Side-chain substitutions in a minibinder against a bacterial S1 motif domain-containing protein

The target is a bacterial S1 motif domain-containing protein, or possibly one domain of it: MTYINEQLLTTNLSISSNEINKNIDNTIRNKLKDQIEGLCFEDGYIVKDSVKIIKKSMGKIVVNNNISSINYPITYTAMVISPTEGDEIQCYVSNINKMGIIAYIKLSKEDDTKDSPIIIMVPKEYFNESTLNFDDIHIGQTLNIIVVGTRIKYYSERIQVIGKPM

The starting binder has 87 residues: NNKEKERIRFKADPSSPEIAKKMLKSAKAFAKLFAAKLKALAEKEDDEDDDKKKKKKKKKKEKELKEILDFLEFLFELLARILKKLQ

Here is the predicted structure of the unmutated complex.
Amino acid sequence: MTYINEQLLTTNLSISSNEINKNIDNTIRNKLKDQIEGLCFEDGYIVKDSVKIIKKSMGKIVVNNNISSINYPITYTAMVISPTEGDEIQCYVSNINKMGIIAYIKLSKEDDTKDSPIIIMVPKEYFNESTLNFDDIHIGQTLNIIVVGTRIKYYSERIQVIGKPM
Amino acid sequence: NNKEKERIRFKADPSSPEIAKKMLKSAKAFAKLFAAKLKALAEKEDDEDDDKKKKKKKKKKEKELKEILDFLEFLFELLARILKKLQ
């Protein structure tokens, strides 16, 4: 899958003084994972259970209105899903309507459409340019598409793709 | 609201203007039917039944409809680019 790659990323993580304890490394790990895993950002969708912390830089104390926190620059790796125009994606048809089809991908055999990191729409008019017949498409079948467009809303749970049938 | 920060990208030549015009007609018709379905769902806000199962089913249906609305917005952006309304 050419649209899934490991990436090295950075972020700033704020920990309030009330959260500081001898288990700070676990607190940082859990807070980072809660904030980014399974969500979309500029670079794409951050795969669940893929974040690995590489480096925690020295924290800087910030005080606002008698509340203190420590900002930690964090360097981490994660598996990132970021389809681009022209990419080929194999997907599974989940819905068929008068406008076209809606499909999802599976990262594993855990076939849960609710957890798909990508949701794909193929307008029915694109079938006019293909050897496939829209009327022959059925729910559950596989379909190979070429990415026409992508939409990544920050903090959303999946990437939106418009595709053409191959 | 997920519109505050997002990234949208398209192929340079996603489809011909003729196909785009057909898609626009289909998308507009579908959007009208979709709006009617969403309105009907909102008017059925009856809390006579506290059944957890029925409440969960309604919430799932609303999430699915909102997801389709997001796709319609995305599709209309594509069609606007193809028809060269912005160059």

The binder's strand pairs with the target's backbone along V148 to I152. Its second helix lies across target strands bearing I119, M121, R151 and I162, while its first helix reaches target N97, M99, P123, E125 and Y126. All structures and outcomes here are computed, not measured, with each effect coming from a comparison of modelled interfaces. Each variant is built on and compared with the baseline, the best design so far, which is initially the starting binder.

What does R to I at position 9 do? In the binder's strand, R9 forms a backbone hydrogen bond with target T150. Predicted affinity decreases sharply. I9 keeps that bond, but binder F10 and K11 lose their packing against target G149 and V148. The branched side chain may disturb how the neighboring stretch of strand sits.

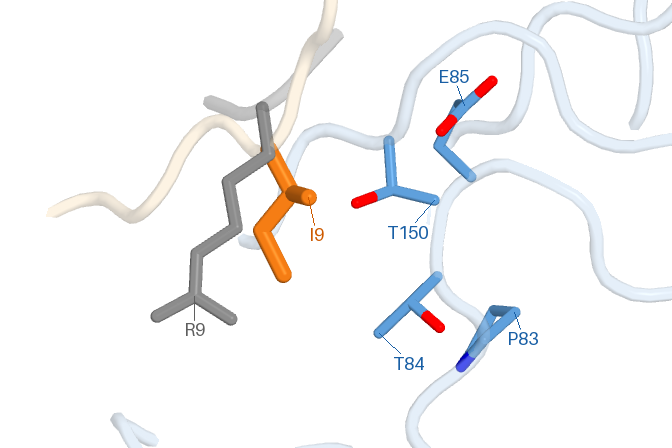
R to I at position 9, with the old side chain in gray, the new one in orange, and target residues including E85 and T150 in blue. Throughout, dashed lines are the polar contacts of just the one model drawn; the description keeps to bonds found in a majority of the models.

How does L to M at position 75 fare? Binder L75, in the second helix, rests against target M121 and I162. The substitution is computed to be unfavorable. M75 still touches M121 but trades I162 for P123, and the binder's strand loses some packing. Flexible methionine may fit this spot less well than leucine.

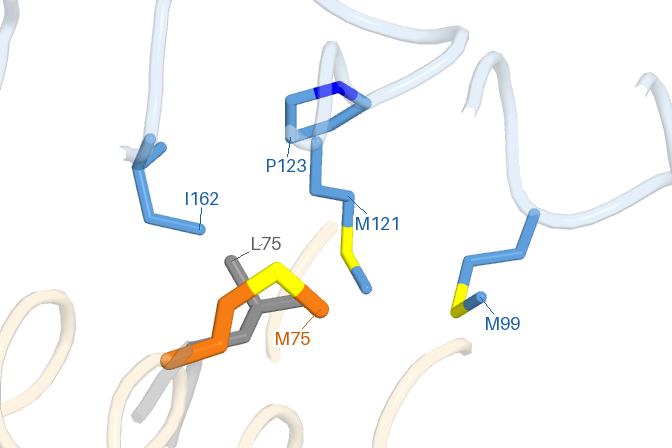
L to M at position 75, near target M121, P123 and I162.

What follows from F to Y at position 10 together with F to N at position 71? Binder F10 touches target G149 and has a backbone hydrogen bond with E85, while binder F71 covers target I119, I120, M121, Q160 and V161. Computed binding goes down steeply. Y10 only grazes the target, and N71 hydrogen bonds to Q160 but gives up I120 and V161. A small amide is probably a poor replacement for a ring on this largely nonpolar surface, though either substitution could be responsible.

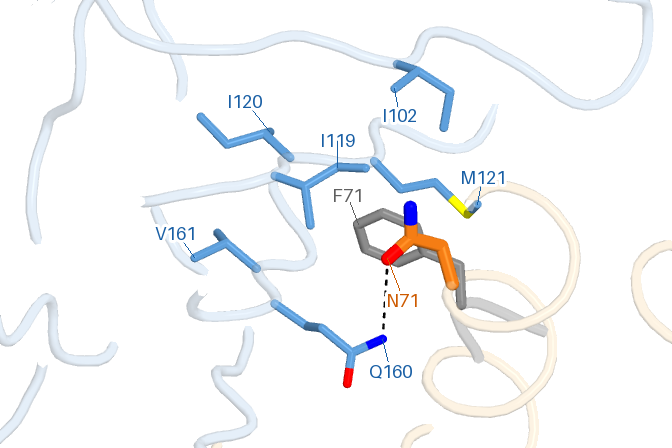
F to N at position 71, among target I119, M121, Q160 and V161.

What is the effect of P to I at position 14? The backbone at this binder loop position hydrogen bonds with target Y126 and K164. Predicted affinity decreases. I14 touches target V148 and K164 and keeps the K164 bond, but the Y126 bond and some nearby packing disappear. Proline's rigidity may help to shape the loop.

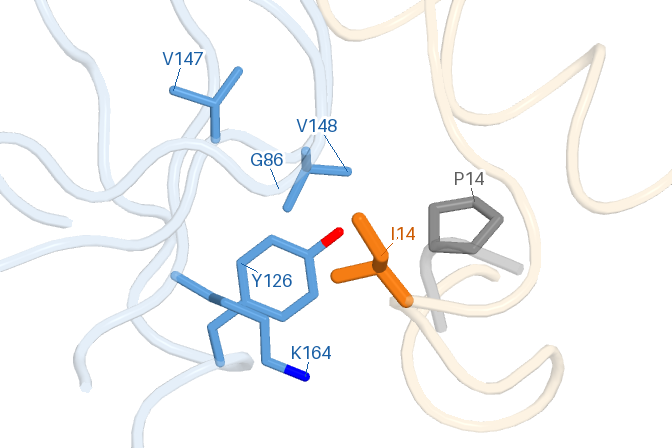
P to I at position 14, with target Y126, V148 and K164.

What happens with F to A at position 74? From the binder's second helix, F74 spans target G149 to R151 and Q160 to I162. The change is computed to be strongly unfavorable. The variant cannot be placed reliably on the target, so its contacts are unknown. Removing the ring plausibly leaves a gap over both target strands.

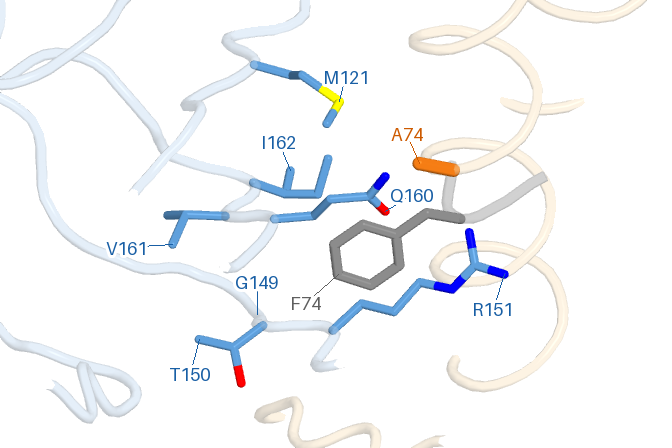
F to A at position 74, beside target G149, R151, Q160 and I162.

How do F to H at position 10 and M to Y at position 23 perform together? Binder F10 lies against target G149, and binder M23, in the first helix, meets target P123, E125 and Y126. There is a large decrease in predicted affinity, and no dependable arrangement of the complex emerges. Histidine is more polar than phenylalanine and tyrosine is bulkier than methionine. Either difference might matter, but the pair does not separate them.

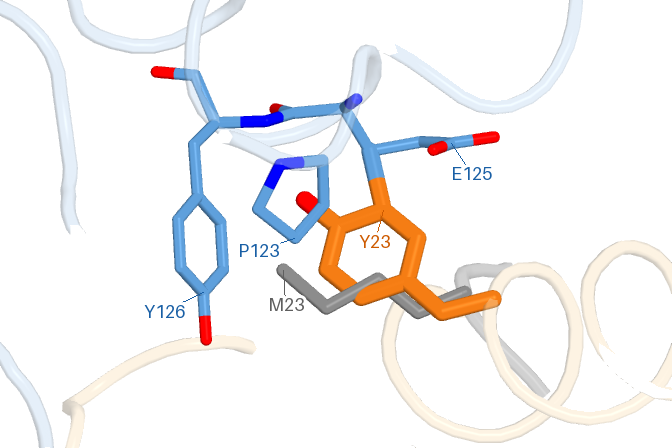
M to Y at position 23, facing target P123, E125 and Y126.

What about F to Y at position 74 with L to V at position 75? Binder F74 bridges the target strands carrying R151 and I162, and binder L75 contacts target M121 and I162. Computed binding falls far below the baseline, and the binder's placement becomes uncertain. The added hydroxyl may be hard to bury, or valine, which is shorter and less suited to helices, may weaken the packing.

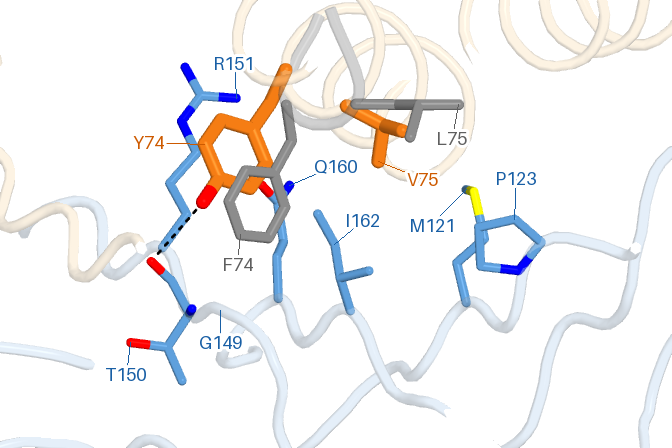
F to Y at position 74 and L to V at position 75, with target M121, R151 and I162.

What does F to Q at position 74 do alone? The binder's ring here covers target G149 to R151 and Q160 to I162. Predicted affinity decreases greatly, and the modelled placement is too uncertain to give contacts. Taken with the alanine and tyrosine variants, this suggests that the site prefers a large, wholly nonpolar side chain.

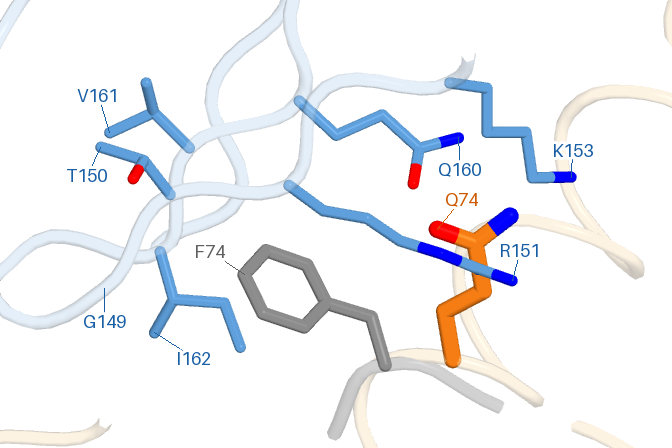
F to Q at position 74, with the variant overlaid on the baseline's pose near target G149, R151, Q160 and I162.

How does the design respond to N to Q at position 2 plus I to W at position 8? Binder N2 has no lasting contact with the target, while binder I8, in the strand, leans on target R151. The pair is computed to be highly unfavorable. Q2 reaches target Y155 and W8 still meets R151, but binder K11 loses both its backbone bond and its packing with target V148. The bulky indole may pry that end of the strand loose, although its effect is not isolated.

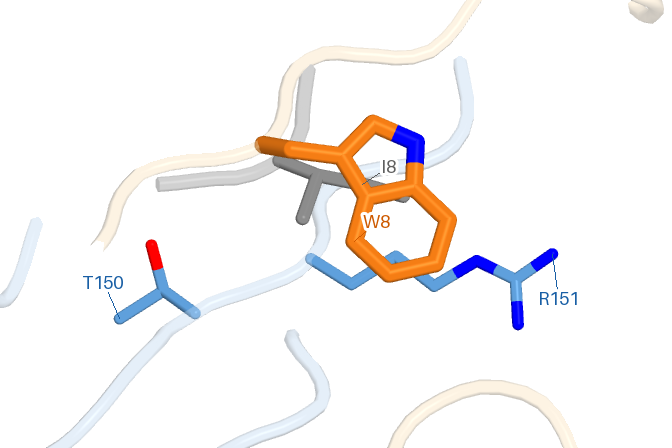
I to W at position 8, next to target T150 and R151.

What comes of S to V at position 15? In the binder's loop, S15 touches target Y126. Computed binding goes down. V15 keeps that contact, but the backbone bond between binder P14 and target K164 is lost. Valine's branching may restrict the loop's shape.

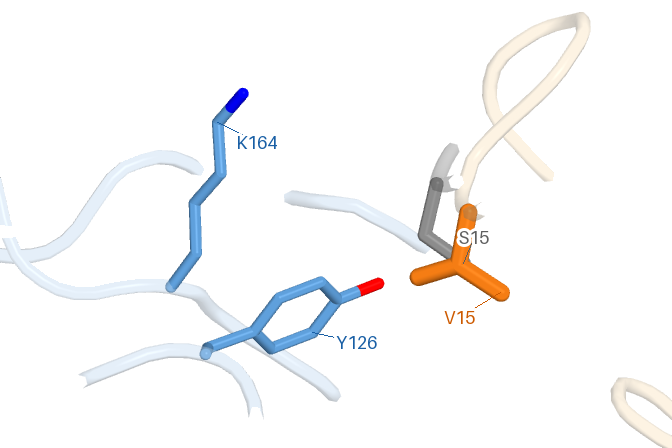
S to V at position 15, with target Y126 and K164.

Does I to F at position 8 make a difference? Binder I8 sits against target R151. Predicted affinity decreases. F8 also touches R151, while binder F10 and K11 lose packing. Both aromatic variants at this position are consistent with crowding, but the same packing losses accompany unrelated substitutions, so that reading is tentative.

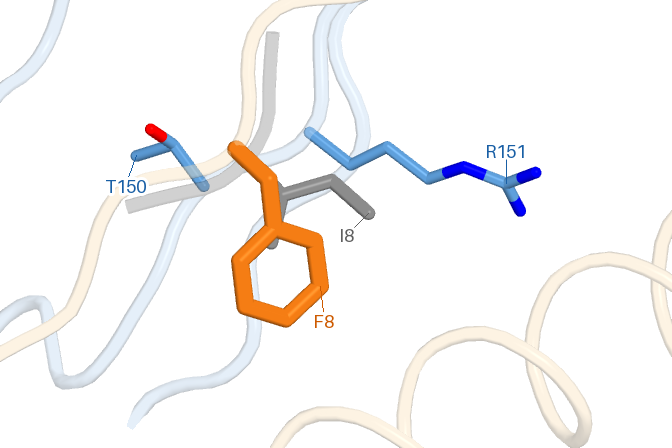
I to F at position 8, beside target T150 and R151.

What results from K to Q at position 5 and K to E at position 11? Binder K5 touches target Y154, binder K11 touches target E85 and V148, and their backbones bond to Y154 and V148 respectively. Predicted affinity is essentially unchanged, and the pair is not carried forward. Those contacts all survive, and E11 adds a salt bridge to target K164. Backbone pairing may matter more here than charge, or the two substitutions may offset each other.

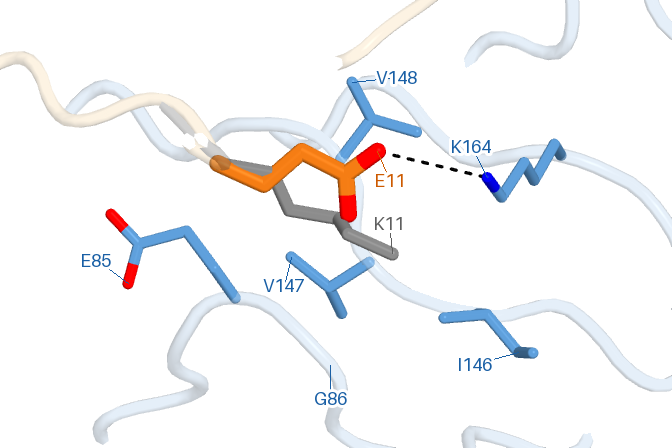
K to E at position 11, near target E85, V148 and K164.

How does K to Y at position 3 turn out? K3, near the binder's amino terminus, makes no persistent contact with the target. The substitution is computed to be unfavorable. Y3 makes none either, and although contacts shift elsewhere, they offer no clear explanation.

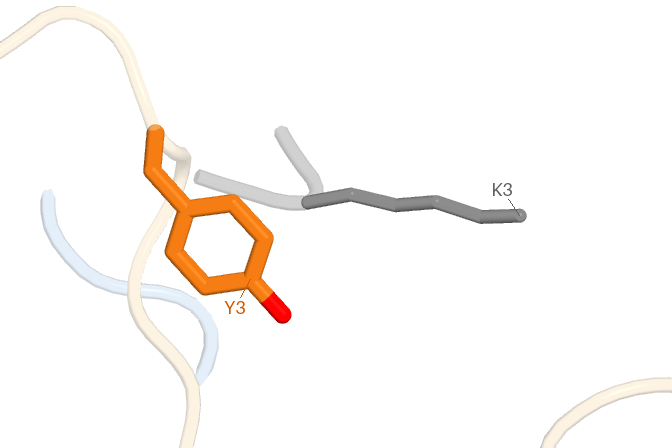
K to Y at position 3, with the old binder overlaid on the new pose and no target residue near enough to draw.

What does D to L at position 70 bring? In the binder's second helix, D70 forms a salt bridge with target K153 and a backbone hydrogen bond with target R151. Computed binding stays about level, so the baseline keeps D70. L70 loses both interactions and only brushes target M121 and Q160, while binder F71 shifts toward target M99 and I102. The rearranged packing may compensate for the lost polar contacts.

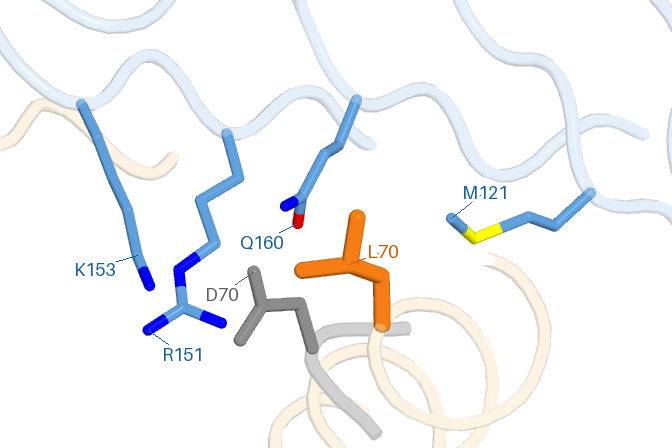
D to L at position 70, with target M121, R151, K153 and Q160.

What happens with F to W at position 30? Binder F30, in the first helix, touches target N97 and M99. Predicted affinity increases, and this variant becomes the baseline. W30 keeps both contacts and extends to target G100, I102 and M121, while binder S26 and A29 settle against target M99. The larger ring system probably fills space that phenylalanine leaves open.

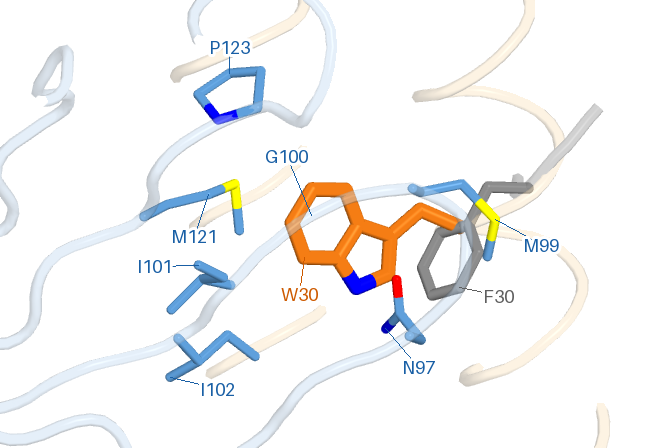
F to W at position 30, among target N97, M99, G100, I102 and M121.

How do L to Y at position 75 and F to Y at position 76 fare alongside W30? In this baseline, binder L75 touches target M121, P123 and I162, and binder F76 has no stable target contact. Computed binding goes up, and both substitutions are kept. Y75 lies against P123 and I162, while Y76 stays off the interface. Binder F10 gains contact with target T150 and I162, and binder D13 hydrogen bonds to target Y126 as binder P14 and S15 lose their bonds to it. The ring at 75 may reseat the interface, but an indirect contribution from Y76 cannot be excluded.

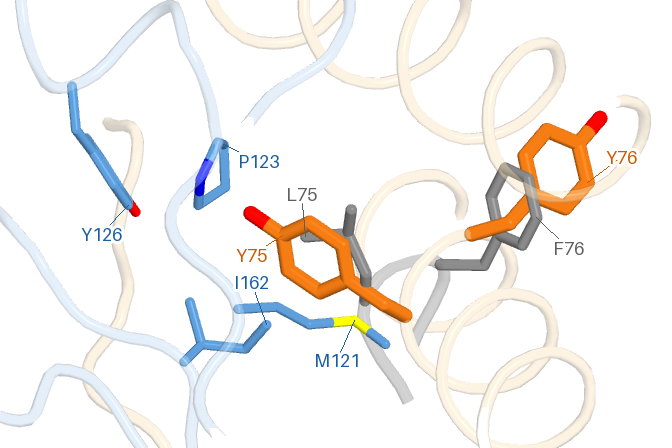
L to Y at position 75 and F to Y at position 76, with target M121, P123, Y126 and I162.

The best design carries W30, Y75 and Y76, and its predicted affinity is far above that of the starting binder: NNKEKERIRFKADPSSPEIAKKMLKSAKAWAKLFAAKLKALAEKEDDEDDDKKKKKKKKKKEKELKEILDFLEFYYELLARILKKLQ

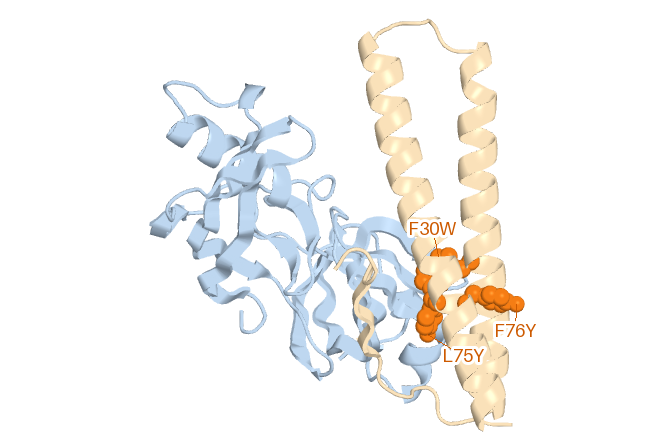
The final complex, with the target in pale blue, the binder in pale orange and the side chains that differ from the start as orange spheres.

For this target, the predictions favor a binder that pairs a strand with the target's backbone and covers the adjoining surface with large rings. They prefer tryptophan at binder position 30, against target N97, M99 and M121. Phenylalanine is favored at binder position 74, where every variant replacing it fares much worse, although in the final complex it touches only target R151. Binder F10 and F71 also appear worth keeping, and Y75 with Y76 is favorable, but that evidence comes from paired substitutions.

Around this core, binder E6, E67 and D70 offer acidic side chains to target R151, R158 and K153. Charge seems more negotiable than packing, since leucine at binder position 70 and the paired changes at 5 and 11 leave computed binding about the same. The predictions argue against small or polar replacements for the core phenylalanines, methionine at binder position 75, aromatic rings at 8, isoleucine at 9 and tyrosine at 3. In the binder loop beside target Y126 and K164, they favor keeping P14 and S15 over branched nonpolar residues.